# Tuning a minibinder against a Kribbella recombinase domain

The starting design was an 84-residue minibinder that laid two helices and a short strand against a resolvase/invertase-type recombinase catalytic domain-containing protein from Kribbella antibiotica. The target sequence may represent just one domain of that protein.

Target: MKVVAYARWLEHLSETDIGEIQSKLFRAAHSRGLTVHYMFIDEPEGQHIFDIAISQLTRDGKKYFIVPSLEHLNHIEWGSPLKVVERLTFHKVEVIIVPQ

Starting design: SLEEARRALRALIEFLRKAAKSEELREILREEEAAKELSQIVYDVMREAGSSKAEAVEIFDHLDEIYGGEGAPPLIPRPRSRRR

Modelled complex:
């Protein structure tokens, strides 16, 4: 089982906002009996850290990808955020979106 | 410079490879404060050097070996502010 949390440091978010997002993601994972292995934070735009994050989900077994909202899945070459979720789901990754 | 960042990345990969095979280093690195510092170093070095996918996979394979299992502290890499 592998649990990865991912957020994009969107331009409007302060350092405090990022800290609150991290806390909410950890609590959401904990409430589901999941322990976050890695928390990845990407730049406002780009895909480098996202690619690293999903590289951790290529193993067999249950895989979880936890994000704070679809807005954090913008700027990914796979398409719109919904296309990103569709592709992850197709590859048996359970995507958890945590309301903020 | 990019040359310095690439040298730091190679040194980090070698350090992680050795640490993954050393019970003493694993024990030290599993301490909460050390894990936080290592996570930040890994994140900064990878971003600055522009690590390839293969380099990233190798780094996190070593980290999984050092911190593997559900009982290890989570790694929480965090970007530094670009406005400093």
């Amino acid at each position: 089982m592998k649990v990865v949390a991912y957020a994009r440091w969107l331009e409007h978010l302060s350092e405090t906002d990022i800290g609150e997002i991290q806390s909410k993601l950890f609590r959401a994972a904990h409430s589901r009996g999941l322990t976050v292995h890695y928390m990845f934070i990407d730049e406002p735009e780009g895909q480098h850290i996202f690619d690293i994050a999903i590289s951790q989900l290529t193993r067999d077994g249950k895989k979880y990808f936890i994000v704070p909202s679809l807005e954090h899945l913008n700027h990914i070459e796979w398409g719109s955020p919904l296309k990103v979720v569709e592709r992850l789901t197709f590859h048996k990754v359970e995507v958890i979106i945590v309301p903020q | 410079s990019l040359e310095e960042a690439r040298r730091a990345l190679r040194a980090l990969i070698e350090f992680l490879r050795k640490a993954a095979k050393s019970e003493e280093l694993r024990e030290i690195l599993r301490e909460e404060e050390a894990a936080k510092e290592l996570s930040q170093i890994v994140y900064d070095v990878m971003r600055e050097a522009g690590s390839s996918k293969a380099e990233a996979v190798e780094i996190f394979d070593h980290l999984d070996e050092i911190y593997g299992g559900e009982g290890a502290p989570p790694l929480i890499p965090r970007p530094r502010s670009r406005r400093r």

Binder helices 3 and 4 covered the target's Tyr38, Phe40, Ile49 and Ile52, with salt bridges at the edges. The binder strand paired with the target backbone at His37 and Met39, then ran into an arginine-rich tail.

All structures and binding outcomes here were predicted by computer, not measured. Each design added substitutions to the template, meaning the best binder up to that point.

## Helix 4, the strand and the periphery

D64Y replaced a helix 4 aspartate that formed salt bridges with target Lys2 and Arg59 and a hydrogen bond with Tyr38. Predicted affinity was reduced, and the template stayed. The variant could not be placed reliably on the target. Tyrosine probably suited this basic patch poorly, being bulky and uncharged.

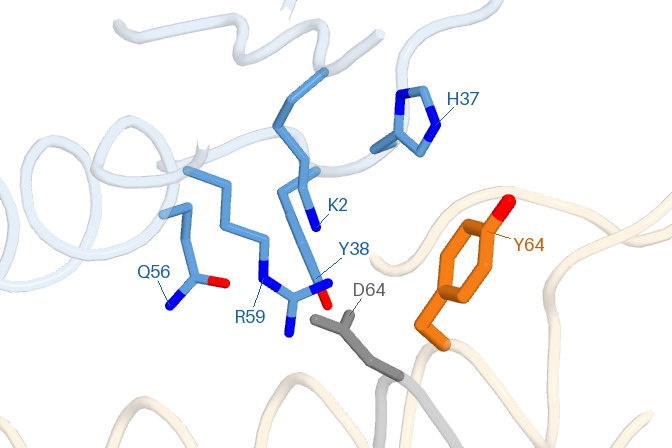
D64Y near target Lys2, Tyr38 and Arg59, with the old side chain gray, the new one orange and target residues blue. Here and below, any dashes link polar atoms that lie close in one sampled model; the text counts only contacts that most of the models share.

L75V+R82Y changed the strand leucine, which paired with target His37 and Met39 and rested against Tyr38, and a tail arginine with no lasting contact. The result was a decline in computed binding, with no dependable pose. Valine can make the same backbone bonds, so its shorter reach may have mattered, but the tail substitution could also have been responsible.

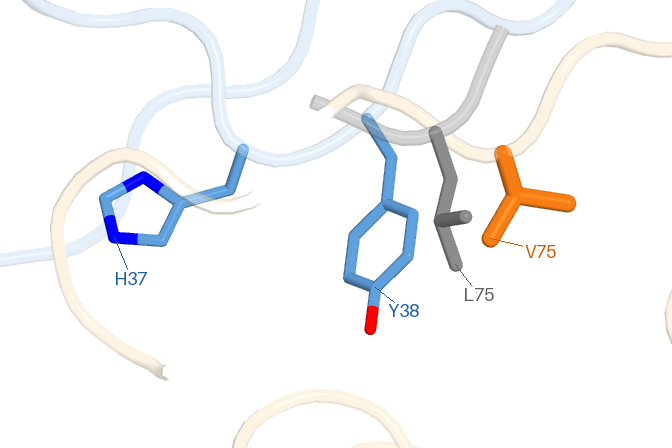
L75V beside target His37 and Tyr38.

E48A+R83S altered a helix 3 glutamate and a tail arginine, neither in steady contact with the target. Carrying both, the binder was greatly improved in predicted binding and became the template. Neither new residue made steady contact either, so the contacts did not explain the gain, and neither substitution could be credited alone.

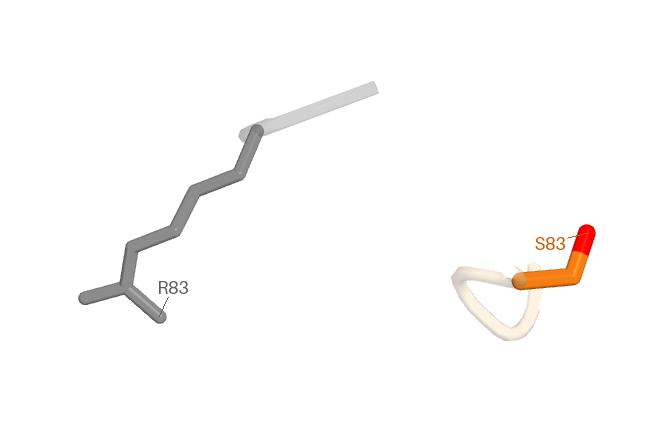
R83S, with the old binder laid onto the new pose and no target residue close enough to draw.

## The helical face and its neighboring loops

P74E replaced the proline just before the binder strand, which lay against target Phe26. Here the substitution sharply lowered modelled binding. No clear docking emerged, plausibly because glutamate was a poor partner for an aromatic ring and also loosened the backbone leading into the strand.

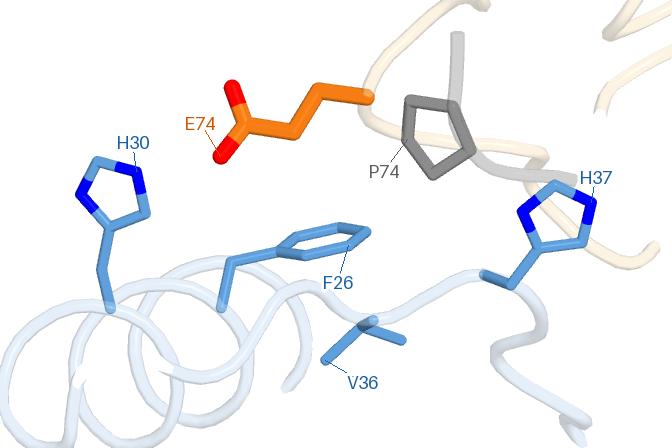
P74E laid onto the earlier pose, near target Phe26, His30, Val36 and His37.

A56F+L63R changed helix 4 residues that touched target Ile52 and Tyr38, respectively. Predicted binding deteriorated badly, and the binder's placement became uncertain. Phenylalanine may have crowded a site that fitted alanine, or arginine may have put charge where a nonpolar group was preferred.

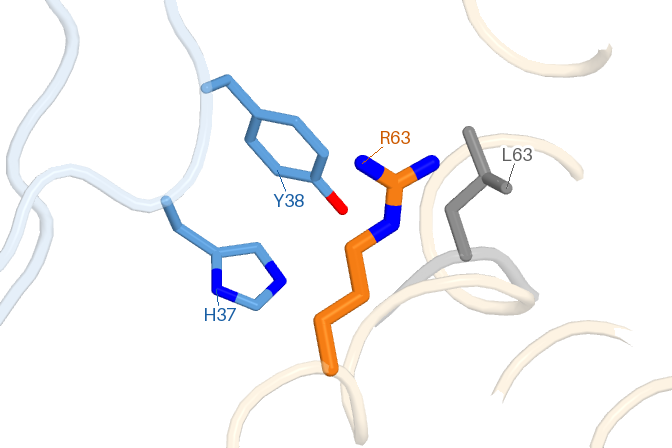
L63R laid onto the earlier pose, beside target His37 and Tyr38.

R47N+R82V removed a helix 3 arginine that formed a salt bridge with target Glu43 and leaned on Ile49, plus the tail arginine, now grazing target Glu15. With this pair, the binder was expected to bind far less avidly. It had no trustworthy pose. Short, neutral asparagine could not keep the salt bridge, a possible cause, though the valine's share was unknown.

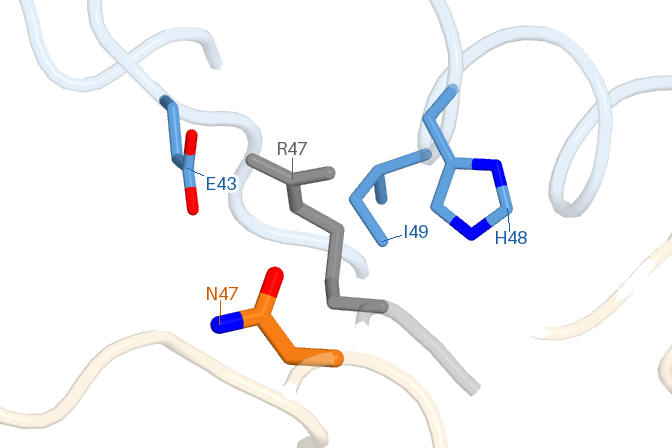
R47N near target Glu43, His48 and Ile49.

S51H+I76N replaced a loop serine hydrogen-bonded to target His48 and a strand isoleucine nestled against target Phe26 and Met39. Computed affinity was much reduced, and no convincing complex formed. Polar asparagine probably suited that greasy patch poorly, while histidine may have been too large to replace the serine.

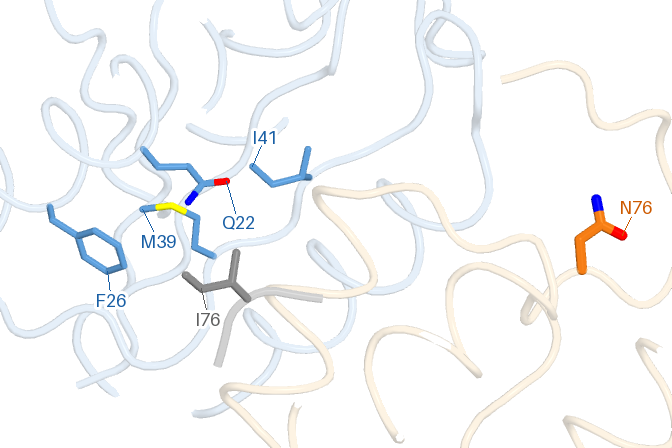
I76N laid onto the earlier pose, among target Gln22, Phe26, Met39 and Ile41.

D61K reversed the charge of a helix 4 residue with no consistent target partner. What followed was a steep decline in predicted binding. Lysine found no partner either, and binder Ala56 lost its contact with target Ile52. Repulsion from nearby target Arg59 may have shifted the helix.

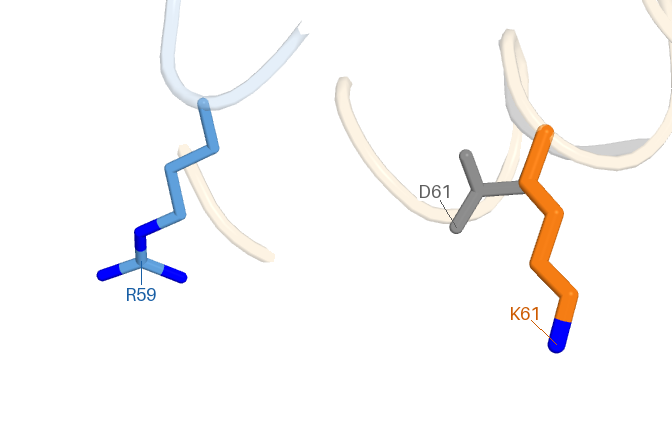
D61K beside target Arg59.

L63A shortened the helix 4 leucine resting on target Tyr38. Carrying it, the binder was improved in modelled binding, and this design became the template. Alanine still touched Tyr38. Binder Lys53 gained contact with target Ser55, while binder Ser51 lost its hydrogen bond to target His48 and binder Phe60 left target Ile52. The smaller side chain perhaps let the helix settle differently, though this mixed exchange did not clearly explain the gain.

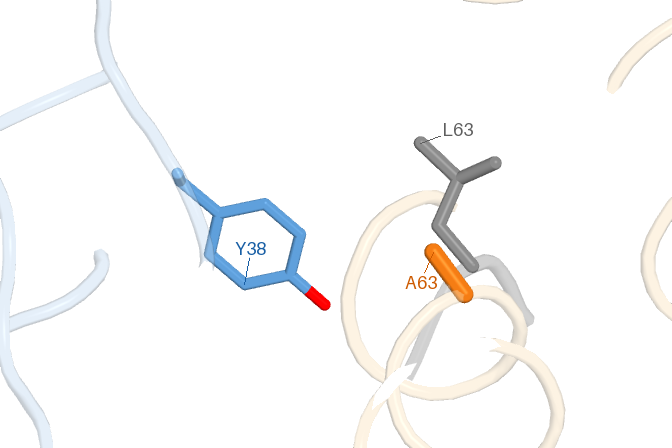
L63A beside target Tyr38.

R47S+A56E changed binder residues lying against target Ile49 and Ile52, respectively. Binding deteriorated severely in the prediction, leaving no reliable arrangement. Serine may have been too short to cover its isoleucine, and glutamate may have pressed a charge against the other.

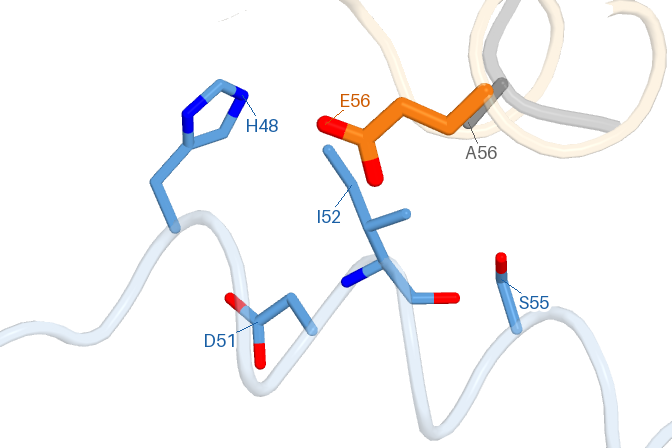
A56E laid onto the earlier pose, near target His48, Asp51, Ile52 and Ser55.

F60V removed the helix 4 ring that contacted target Tyr38, Phe40 and Gln56, at a position whose backbone also hydrogen-bonded to Tyr38. With valine, the binder was predicted to bind much less avidly. Its position was unresolved, probably because valine could not fill the space against the target's aromatic residues and is also less comfortable in a helix.

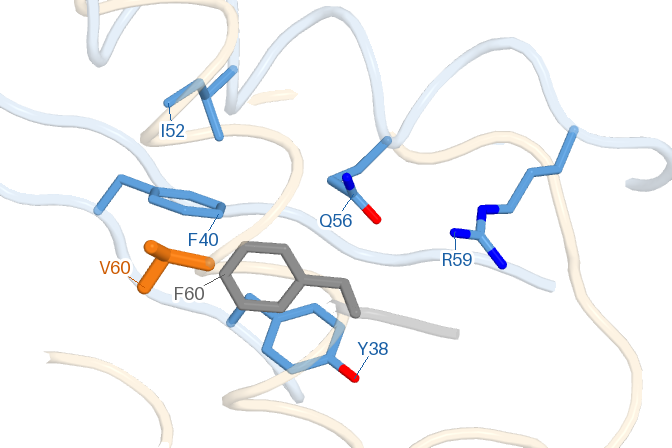
F60V laid onto the earlier pose, among target Tyr38, Phe40, Ile52 and Gln56.

## The tail and the target loop

R82E reversed the charge of the tail arginine, which in this template lay against target Trp9 and Glu11 and hydrogen-bonded to the backbone of Glu11 and Leu13. Predicted affinity was greatly reduced, with no well-defined pose. Glutamate could not donate those hydrogen bonds and was probably repelled by the acidic surroundings.

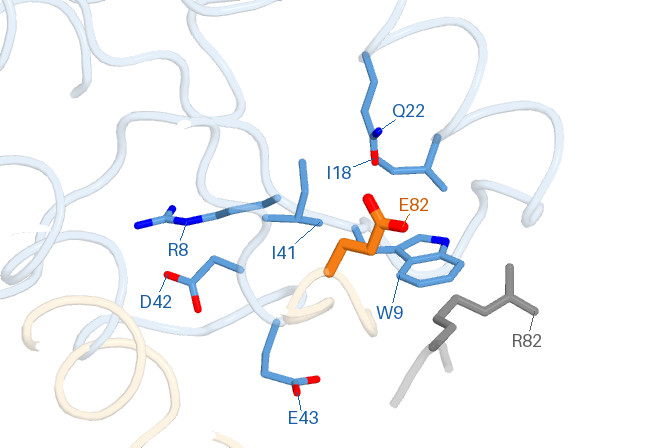
R82E laid onto the earlier pose, near target Arg8, Trp9, Asp42 and Glu43.

R82M put a long, neutral side chain in place of that same arginine on the target loop. This brought a large decline in computed binding, and the binder again lacked a credible placement. Together, the two designs suggested that avoiding negative charge was not enough, and that arginine's positive charge or hydrogen-bond donors mattered.

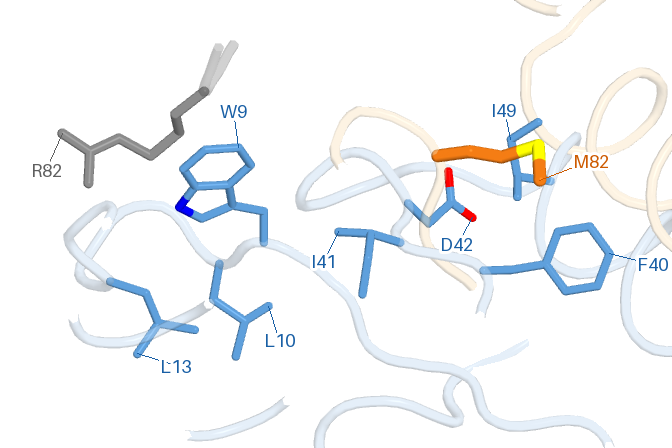
R82M laid onto the earlier pose, near target Trp9, Leu10 and Leu13.

## Along the target's exposed strand

I76V trimmed a methyl group from the strand isoleucine touching target Phe26 and Met39. Carrying it, the binder was heavily impaired in predicted binding. Valine kept the Met39 contact but lost Phe26, suggesting that isoleucine's extra reach was needed to span the patch.

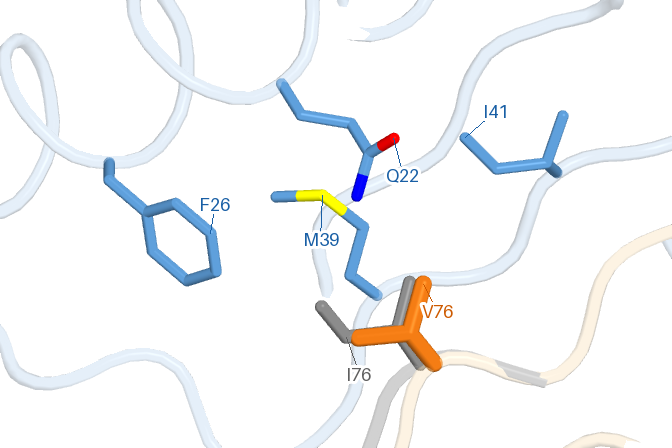
I76V among target Gln22, Phe26, Met39 and Ile41.

G68D added a side chain to a helix 4 glycine that only brushed target His37. Here the substitution strongly lowered modelled binding, and docking became ambiguous. So faint a contact explained little, but aspartate may have crowded the site or disturbed the turn toward the binder strand.

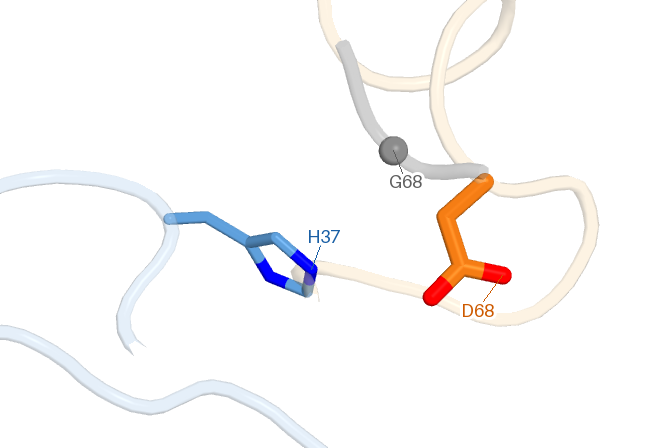
G68D laid onto the earlier pose, beside target His37.

A63L+P77F restored leucine where alanine touched target Tyr38, and replaced a strand proline that rested on target Phe40 and paired with the Ile41 backbone. Predicted binding improved, and both substitutions were kept. Binder Phe77 contacted target Tyr38 and Phe40 and paired with both Met39 and Ile41, while binder Leu63 only skimmed Tyr38.

Elsewhere, binder Arg47, Ser51 and Phe60 regained target Glu43, His48 and Ile52, respectively, while binder Lys53 and Ala56 lost target Ser55 and Ile52. Phenylalanine supplied an aromatic ring and the backbone NH that proline lacks. That was a plausible source of the gain, although P77F was never tested alone.

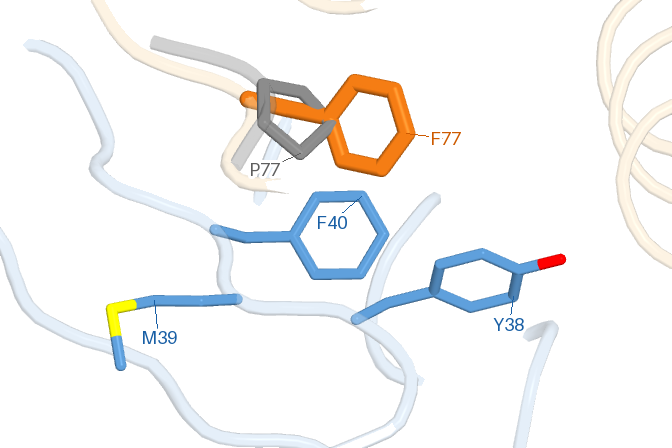
P77F beside target Tyr38, Met39 and Phe40.

## The interface as a whole

The best design carried E48A+P77F+R83S, with position 63 back at its original leucine. It had a confidently modelled interface and was predicted to bind far better than the start.

Final design: SLEEARRALRALIEFLRKAAKSEELREILREEEAAKELSQIVYDVMRAAGSSKAEAVEIFDHLDEIYGGEGAPPLIFRPRSRSR

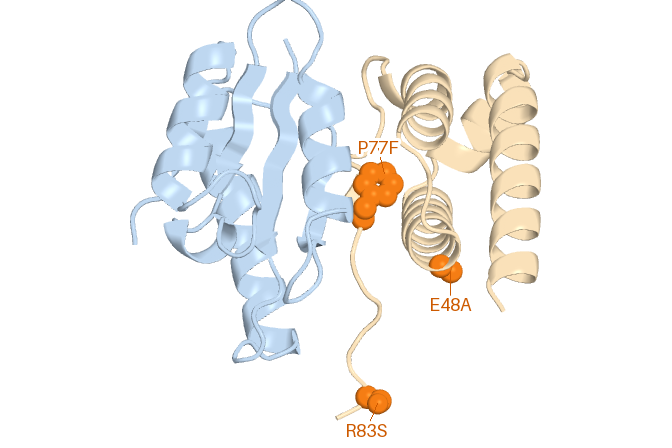
The final complex, with the target pale blue, the binder pale orange and side chains that differ from the start as orange spheres.

The predictions favored a binder strand paired with target His37, Met39 and Ile41 and lined with hydrophobic side chains. Binder Pro74 and Ile76 covered target Phe26, while binder Leu75 and Phe77 met target Tyr38. On the helical face, they favored an aromatic ring at binder position 60 against target Tyr38 and Phe40, with binder Tyr43 and Met46 covering target Ile49 and Ile52.

Around that core, the predictions favored complementary charges: binder Asp61 and Asp64 toward the target's Lys2 and Arg59 patch, binder Arg47 toward target Glu43, and binder Arg78 and Arg82 near target Trp9 and its acidic neighbors. They disfavored shortening binder Phe60 or Ile76, reversing the charge at 61 or 82, and adding acids at 68 or 74. Bulk or charge at 56 also looked unfavorable, though only in paired substitutions. Positions with no steady contact were worth testing too, since changes there moved predicted binding strongly in both directions.